# Antibody Fv design against a bacterial XRE family transcriptional regulator

Target sequence: MRGIDKNSIYFDEFAIFTEKLRGKIRQLRKEKKLTQEEMENFELSLRQFQRIESGATINVTLSNLYKISKALNISLSQLLDL

Starting heavy (HC) and light (LC) chains, each numbered sequentially: VH: QVQLQESGPGLVKPSETLSLTCTVSGGSSIISRYFWGWIRQPPGKGLEWIGSIFNNEIINYNPSLKSRVTISVDTSKNQFSLKMNSMTAADTAVYYCARQEIRPNEDYEDDLYKVFDYWGQGTLVTVSS VL: QSALTQPPSVSGAPGQRVAISCTGSSANIGDRLPVHWYQQLPRTAPKLLIYGGNKRASGVPDRFSGSQSGTSASLVITGLQPEDEADYFCQSLDLADPILVFGTGTKVTVL

Predicted structure:
Amino acid sequence: MRGIDKNSIYFDEFAIFTEKLRGKIRQLRKEKKLTQEEMENFELSLRQFQRIESGATINVTLSNLYKISKALNISLSQLLDL
Amino acid sequence: QVQLQESGPGLVKPSETLSLTCTVSGGSSIISRYFWGWIRQPPGKGLEWIGSIFNNEIINYNPSLKSRVTISVDTSKNQFSLKMNSMTAADTAVYYCARQEIRPNEDYEDDLYKVFDYWGQGTLVTVSS
Amino acid sequence: QSALTQPPSVSGAPGQRVAISCTGSSANIGDRLPVHWYQQLPRTAPKLLIYGGNKRASGVPDRFSGSQSGTSASLVITGLQPEDEADYFCQSLDLADPILVFGTGTKVTVL
């Protein structure tokens, strides 16, 4: 199944959604004093996590969001409450 | 065609606050649809990203400046603003506003990049006693 | 501070080829993040020249080309013209902090 790309009618709004999500992830990580490297303890490679947190990728998998929620010690629904 | 125009004082005393405004006009210039950035250039030197904003909802600051910078949007005037506290001589620079776009990378399906496609003319801000 | 390094200056005679390097790290250019280039003519604002690594902005002549490989990018100007005398800046995203990072700038002089 394809994600959202430049031809999607949803591209602009989803890019904004992703920017909000990555910003919240960065804020919560910093509040918990976690380094980006420490996300590897939750099965997120440094490269994968940095690309998510920087907004270098538009399509974040549900499984990666789940791992992030575990690292941040919040529910997935709380993470997605933007 | 989108046009950006900086306005504000050209002279600021040390320790005081810089306040600049960027007015967006022309083309498809709906301020609430785009990211907008502030970039500065000290005389004879390179460019430094200060921060970017989307509709007062998403604000990203350069960490080196975050403690003294505030960026905001006024949608009713189609303007966005920069305030920078505690100005010093090192803050003397030309200050630019610019439109920031998020674009898909055509070589890698899920990748995005961020680029500044329209710039204002810039305004020189001198910090002097 | 800048994370992308450029030579301070390059020069060439009219009609010649010049190349401007932009060197980063594994946290930016080396992680397939595209490099953008801006031309700043004397006493003017920067103008987008190359984006997405190798795409020319509207109105930019085809004598300007961009490429990147490894941790470096290059802007090449062929058929150098007097009006190409300007400062050139690269820009990318640095993943580690994350910040939008510019290069140190290169002055192109046409002899």

All structures and binding outcomes here were predicted by computation, not measured.

## Round 1

HC asparagine 60 to histidine (CDR-H2) was paired with HC lysine 114 to arginine (CDR-H3). The asparagine had hydrogen-bonded to target Arg22; the lysine had bonded to target Glu19 and the Ser54 backbone.

Against the starting design, the predicted outcome was a gain, and this variant became the reference. HC His60 hydrogen-bonded to both target Glu19 and Arg22. HC Arg114 kept the Glu19 salt bridge and bonded to the target Gly55 backbone. The richer network around Glu19 probably helped.

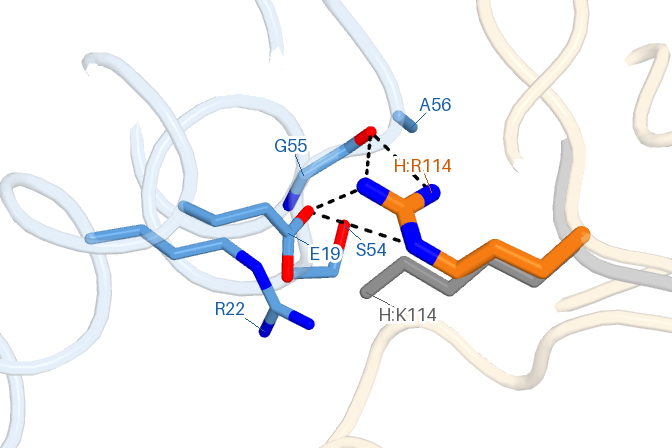
HC lysine 114 to arginine, with the old side chain gray, the new one orange, and target residues including Glu19, Arg22 and Gly55 blue. Only one of the repeated predictions is pictured each time, with dashes for its possible hydrogen bonds; a bond that most other predictions lack is treated as absent in the text.

## Round 2

The changes were HC glutamate 106 to asparagine and glutamate 109 to aspartate, in CDR-H3. The former had grazed target Lys6, the latter target Met1 and Gly3.

The modelled complex was about as tight as before, so the reference stayed. HC Asn106 rested against target Lys6, while HC Asp109 found no stable partner. These peripheral contacts apparently mattered little.

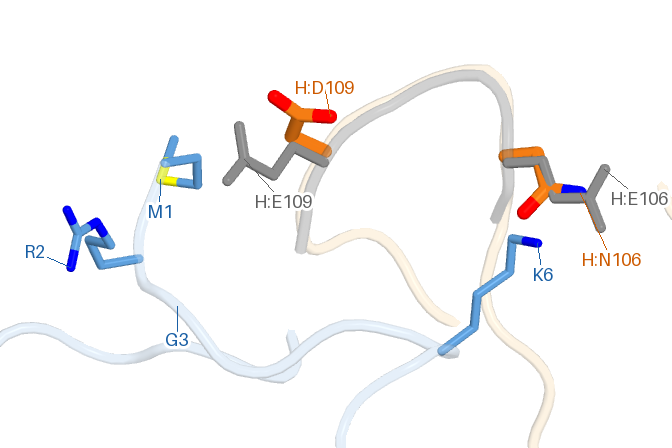
HC glutamate 106 to asparagine and glutamate 109 to aspartate, with target Met1, Gly3 and Lys6.

## Round 3

HC proline 104 to glutamate (CDR-H3) accompanied LC leucine 95 to aspartate (CDR-L3). The proline had lain against target Lys6 and Phe11, the leucine against target Arg47, Gln50 and Arg51.

The outcome was a loss of predicted binding, and both were dropped. HC Glu104 sat near the like-charged target Asp5, and LC Asp95 retained only target Gln50. Repulsion or lost nonpolar packing could have been responsible.

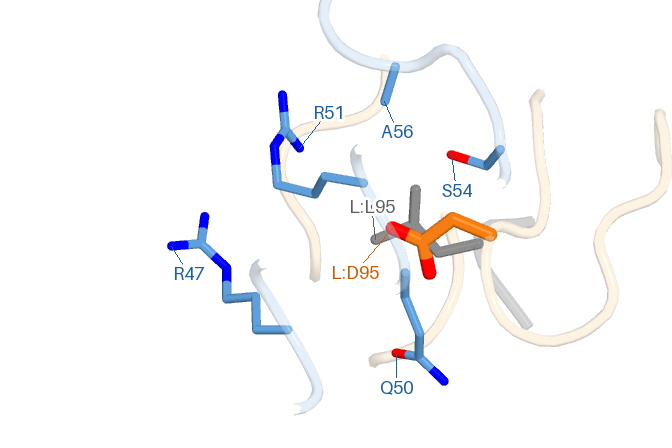
LC leucine 95 to aspartate, with target Arg47, Gln50 and Arg51.

## Round 4

This round tried HC glutamine 100 to valine and glutamate 109 to proline, in CDR-H3. The glutamine had no lasting target contact; the glutamate had brushed target Met1 and Gly3.

Predicted binding held steady, and neither was kept. HC Val100 remained out of contact and HC Pro109 only skimmed target Asp5, suggesting little dependence on either side chain.

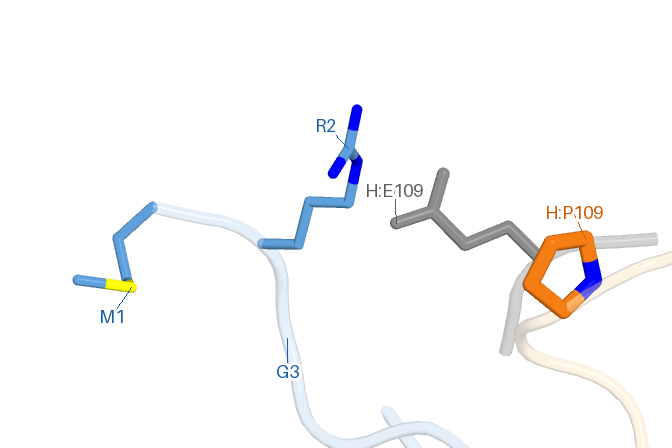
HC glutamate 109 to proline, with target Met1, Arg2 and Gly3.

## Round 5

HC leucine 112 to phenylalanine was combined with HC arginine 114 to tyrosine. The leucine, in CDR-H3, had nestled against target Phe11, Thr57 and Ile58; the arginine had engaged target Glu19 and Gly55.

The variant was expected to fall far short of the reference and was discarded. HC Phe112 lost target Thr57. HC Tyr114 hydrogen-bonded to target Glu19 and Arg22 but could not form a salt bridge. Lost charge pairing or an ill-fitting ring at HC 112 may explain the drop.

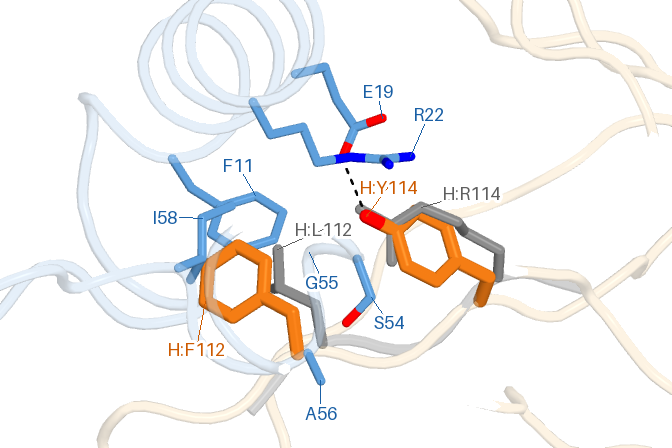
HC leucine 112 to phenylalanine and arginine 114 to tyrosine, with target Phe11, Glu19 and Ile58.

## Round 6

HC phenylalanine 54 to leucine (CDR-H2) joined LC serine 26 to leucine, aspartate 31 to serine (both CDR-L1) and proline 98 to tyrosine (CDR-L3). In order, the old residues had touched target Ile16; Arg47; Arg47 and Arg51; and Arg26 and Ser54.

The predicted outcome against the reference was a large loss, and none was retained. The variant could not be placed reliably on the target. Removing the salt bridges of LC Asp31 was one plausible cause among several.

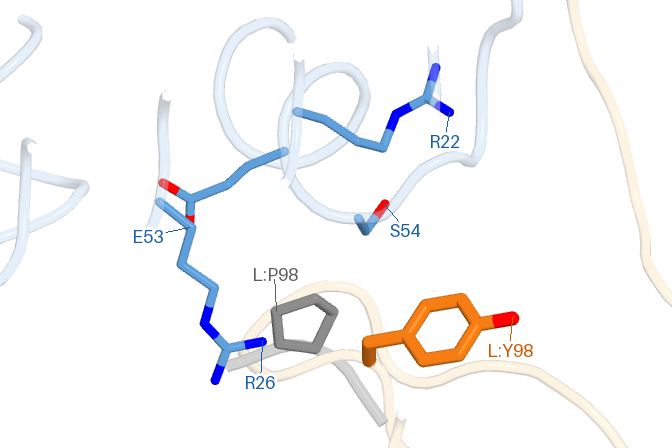
LC proline 98 to tyrosine, with target Arg26 and Ser54.

## Round 7

HC proline 104 to glutamate was paired with HC aspartate 110 to glutamate, also in CDR-H3. The proline had touched target Lys6 and Phe11; the aspartate had hydrogen-bonded along target Thr57, Ile58 and Asn59.

The modelled complex was much weaker, so the reference stood. HC Glu110 kept its bonds to target Ile58 and Asn59 but not Thr57. HC Glu104 again lay against target Asp5, possibly an unfavorable pairing of acids.

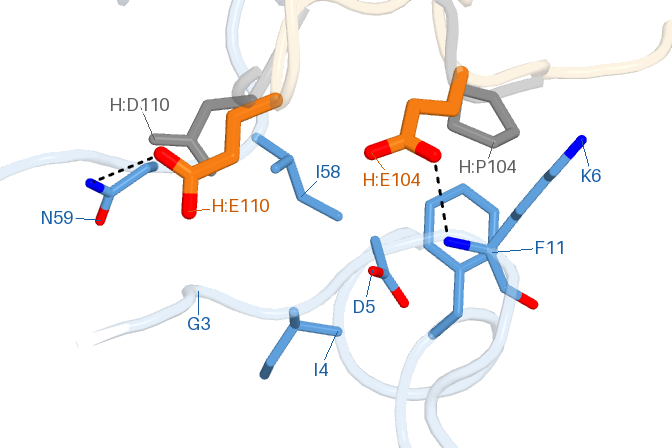
HC aspartate 110 to glutamate and proline 104 to glutamate, with target Asp5, Phe11 and Asn59.

## Round 8

The changes were LC leucine 33 to proline (CDR-L1) and leucine 93 to phenylalanine (CDR-L3). The former had grazed target Arg51 and Ala56; the latter had rested on Ala56.

The result was a large loss of predicted binding, and both were dropped. LC Pro33 made no stable contact, LC Phe93 lay on target Ser54 instead, and HC Asp111 lost its salt bridge to target Arg51. Either change might have distorted the loops here.

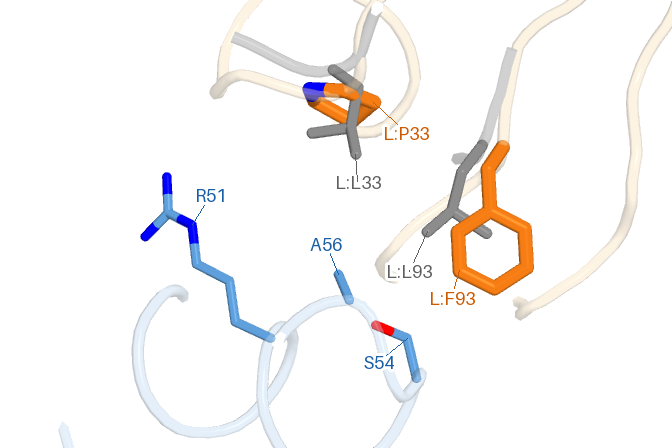
LC leucine 93 to phenylalanine and leucine 33 to proline, with target Arg51, Ser54 and Ala56.

## Round 9

HC phenylalanine 54 to glutamate accompanied HC leucine 112 to phenylalanine. The old residues had contacted target Ile16 and target Phe11, Thr57 and Ile58, respectively.

Predicted binding declined sharply, leaving the reference unchanged. HC Glu54 put a charge against the nonpolar target Ile16, and HC Phe112 again lost target Thr57. This second large drop with Phe112 suggested a poor fit, though it was never tested alone.

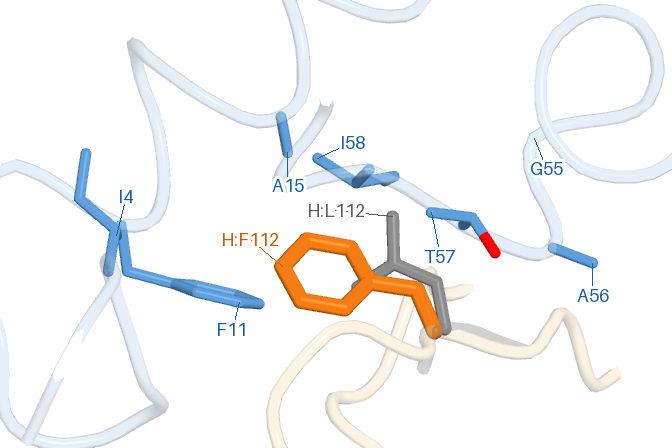
HC leucine 112 to phenylalanine, with target Phe11, Thr57 and Ile58.

## Round 10

This round tried HC isoleucine 58 to leucine (CDR-H2) and LC leucine 95 to phenylalanine. The isoleucine had lain against target Glu19 and Lys20, the leucine against target Arg47, Gln50 and Arg51.

The variant was expected to fall short of the reference and was set aside. HC Leu58 kept the same partners, while LC Phe95 traded target Arg47 for Ser54 and gained a backbone bond to target Gln36. The contacts did not clearly explain the loss.

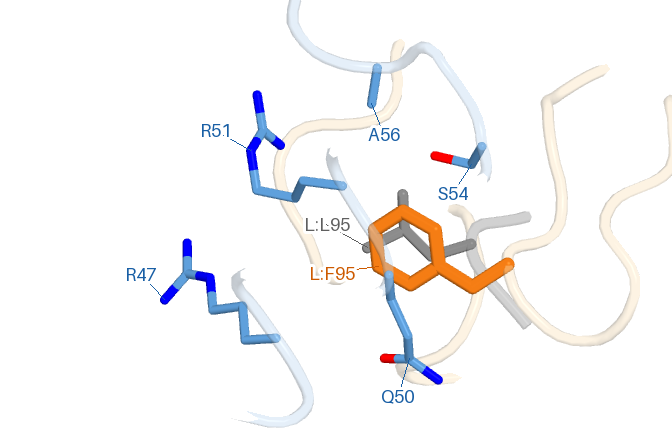
LC leucine 95 to phenylalanine, with target Arg47, Gln50 and Ser54.

## Round 11

HC arginine 103 to serine (CDR-H3) was combined with LC leucine 93 to proline. The arginine had only brushed target Phe11; the leucine had rested on target Ala56.

Relative to the reference, the predicted outcome was a large loss, and neither was kept. No dependable binding pose emerged. Proline restricts the backbone and may have bent CDR-L3, although the arginine could also have supported its own loop.

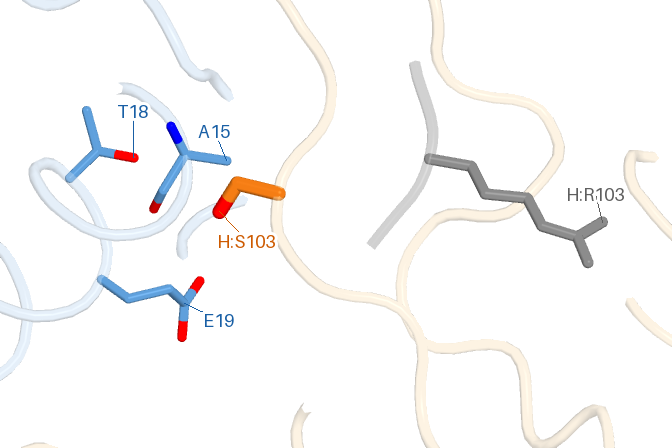
HC arginine 103 to serine, with the variant laid onto the earlier pose, beside target Ala15, Thr18 and Glu19.

## Round 12

HC glutamate 106 to aspartate was paired with LC leucine 95 to isoleucine. The glutamate had grazed target Lys6; the leucine had touched target Arg47, Gln50 and Arg51.

The modelled complex was tighter, and this variant became the reference. HC Asp106 formed a salt bridge with target Lys6, and LC Ile95 settled against target Gln50 and Ser54. LC Asp97 exchanged its salt bridge to target Arg26 for a backbone bond. The shorter acid or the differently branched hydrophobe may have fitted better.

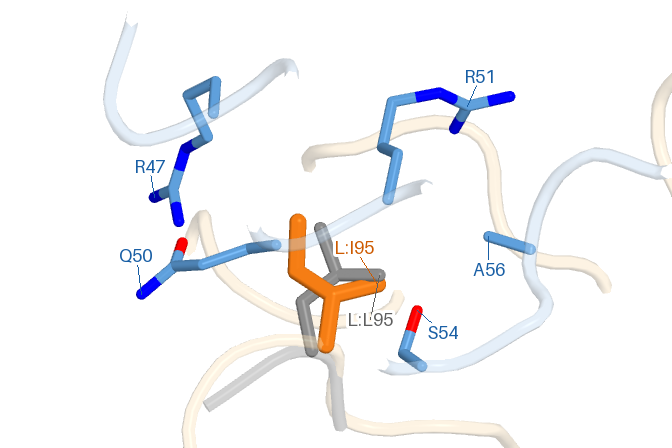
LC leucine 95 to isoleucine, with target Gln50, Arg51 and Ser54.

## Round 13

The changes were HC phenylalanine 54 to tyrosine and proline 104 to alanine. The phenylalanine had contacted target Ile16, the proline target Lys6 and Phe11.

There was no real change in predicted binding, so the reference stayed. Both replacements kept those partners, suggesting that another aromatic ring and another small nonpolar residue served equally well.

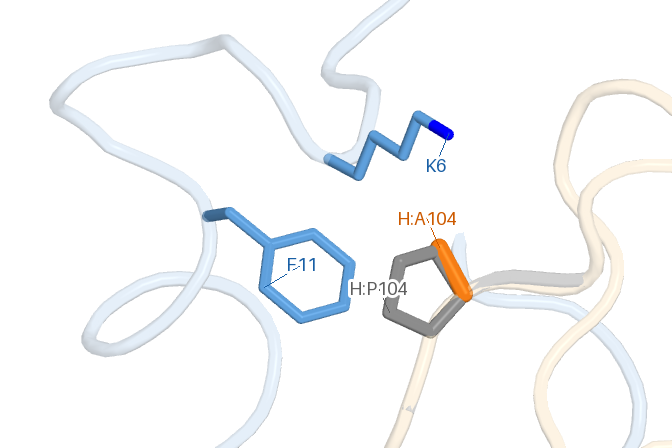
HC proline 104 to alanine, with target Lys6 and Phe11.

## Round 14

HC glutamate 109 to aspartate accompanied LC alanine 27 to aspartate (CDR-L1). The glutamate had skimmed target Arg2; the alanine had no regular partner.

Predicted binding held level, and neither was carried forward. HC Asp109 made no lasting contact and LC Asp27 just reached target Gln50. Both probably lay too far out to matter.

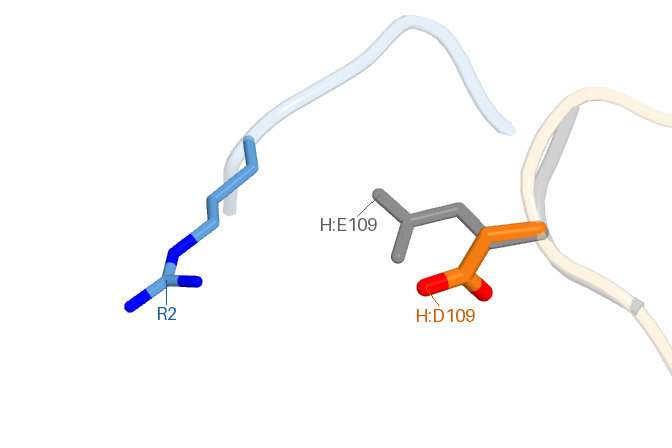
HC glutamate 109 to aspartate, with target Arg2.

## Round 15

This round tried HC aspartate 111 to glutamate (CDR-H3) and LC leucine 93 to histidine. The aspartate had formed a salt bridge with target Arg51; the leucine had covered target Ser54 and Ala56.

The variant was expected to bind far less well than the reference and was dropped. HC Glu111 preserved the bridge, while LC His93 bonded to the target Ser54 backbone but left Ala56. Every replacement of LC Leu93 had accompanied a large loss, hinting that its shape mattered, though none was isolated.

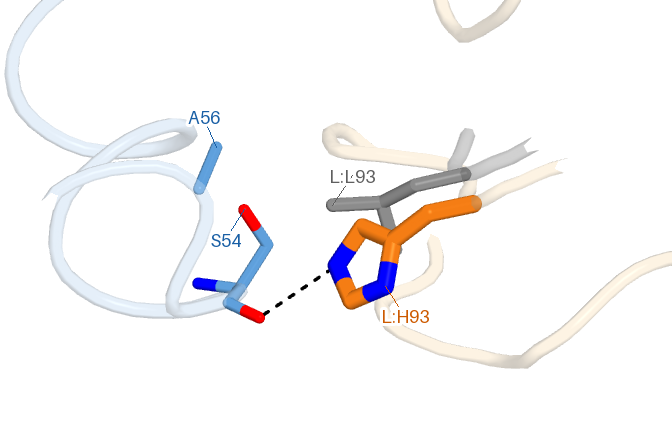
LC leucine 93 to histidine, with target Ser54 and Ala56.

## Round 16

HC phenylalanine 54 to tyrosine, proline 104 to tyrosine and aspartate 110 to valine joined LC alanine 96 to serine (CDR-L3). In order, the old residues had contacted target Ile16; Lys6 and Phe11; Thr57 through Asn59; and Gln36.

The predicted outcome was a large loss against the reference, which stood. HC Tyr54 and LC Ser96 kept their contacts, and HC Tyr104 added target Asp5. HC Val110 merely touched target Ala56, and HC Asp111 lost its bridge to target Arg51. Losing the hydrogen bonds at HC 110 probably contributed.

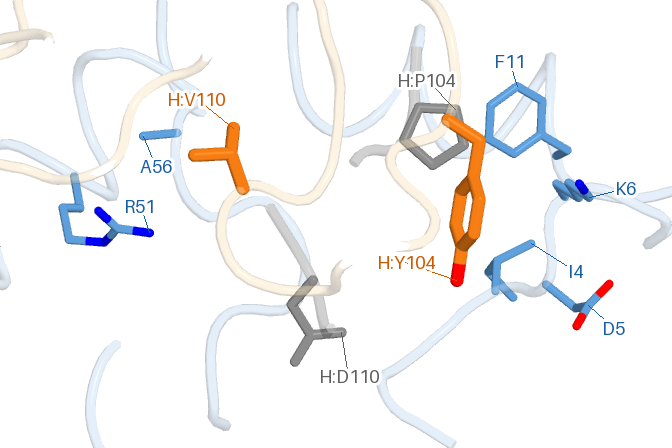
HC aspartate 110 to valine and proline 104 to tyrosine, with the old binder laid onto the new pose, beside target Lys6, Phe11 and Ala56.

## Round 17

HC histidine 60 to asparagine and arginine 114 to lysine restored the starting residues. The histidine had bonded to target Glu19 and Arg22, the arginine to target Glu19 and the Gly55 backbone.

The modelled complex was weaker, so the reference stayed. HC Asn60 reached only target Arg22, and HC Lys114 kept its salt bridge but swapped target Gly55 for Ser54. This supported the histidine and arginine as a pair without separating their contributions.

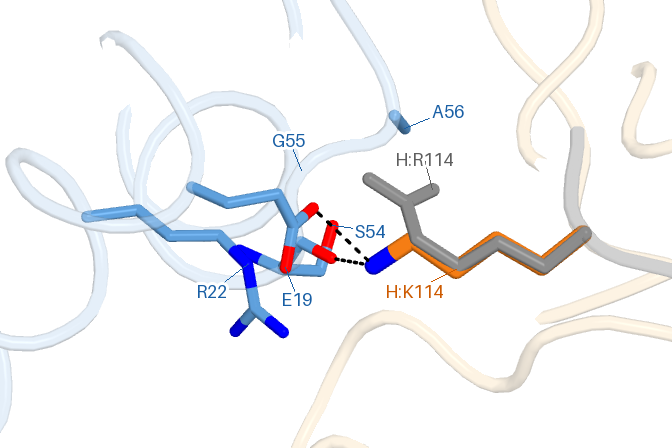
HC arginine 114 to lysine, with target Glu19, Ser54 and Gly55.

## Round 18

HC proline 104 to alanine, aspartate 110 to asparagine and aspartate 111 to threonine joined LC aspartate 97 to leucine (CDR-L3). In order, the old residues had contacted target Lys6 and Phe11; Thr57 through Asn59; Arg51; and Arg26.

The outcome was a gain in predicted binding, and all were kept. HC Ala104 held its contacts. HC Asn110 gave up target Thr57 but added a bond to the Asn59 backbone, and HC Thr111 hydrogen-bonded to target Arg51. LC Leu97 retained the backbone bond to target Arg26. Neutral residues may have preserved useful bonds at a lower cost of shedding water.

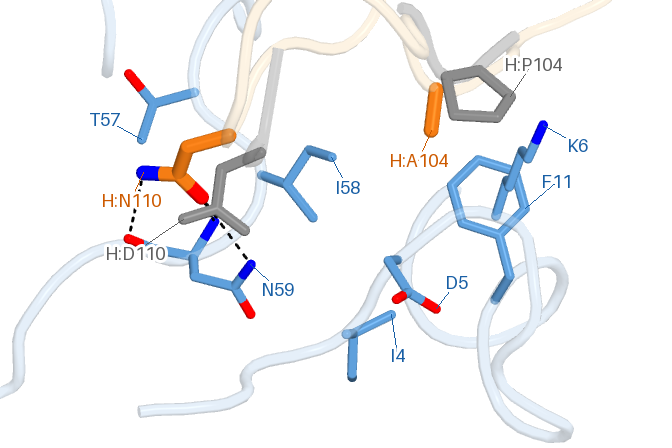
HC aspartate 110 to asparagine and proline 104 to alanine, with target Lys6, Phe11 and Asn59.

## The resulting design

The round 18 variant was the best overall, with a confidently modelled interface and far better predicted binding than the start. It carried the changes from rounds 1, 12 and 18.

Final sequence: VH: QVQLQESGPGLVKPSETLSLTCTVSGGSSIISRYFWGWIRQPPGKGLEWIGSIFNNEIIHYNPSLKSRVTISVDTSKNQFSLKMNSMTAADTAVYYCARQEIRANDDYENTLYRVFDYWGQGTLVTVSS VL: QSALTQPPSVSGAPGQRVAISCTGSSANIGDRLPVHWYQQLPRTAPKLLIYGGNKRASGVPDRFSGSQSGTSASLVITGLQPEDEADYFCQSLDIALPILVFGTGTKVTVL

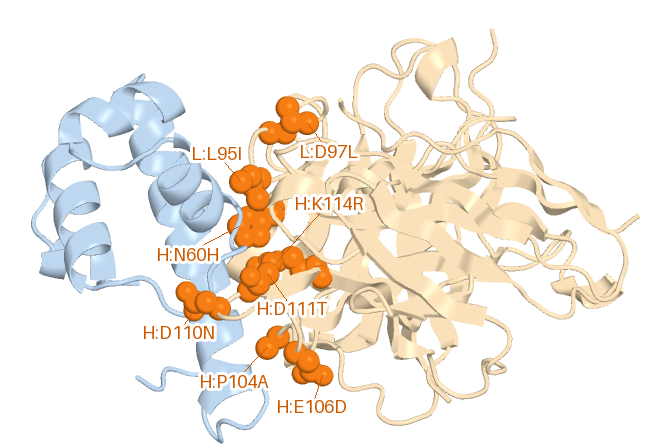
The whole final complex, with the target pale blue, the binder pale orange and side chains differing from the start as orange spheres.

## What the predictions favored

Because changes came in groups, these preferences remained inferences. Around target Glu19, the predictions favored HC His60 for hydrogen bonding and HC Arg114 for charge pairing. Nonpolar contact came from an aromatic HC 54 on target Ile16, HC Leu112 against target Phe11 and Ile58, and LC Leu93 and Ile95 around target Ser54.

Acids suited HC 106, facing target Lys6, and LC 31, facing target Arg47 and Arg51. Short, neutral polar residues served at HC 110 and 111, facing target Asn59 and Arg51, and a small nonpolar one at HC 104. HC 109 tolerated each replacement tried.

The predictions argued against rings at HC 112, LC 93 and LC 95, acids at HC 54, HC 104 and LC 95, and a longer or nonpolar side chain at HC 110.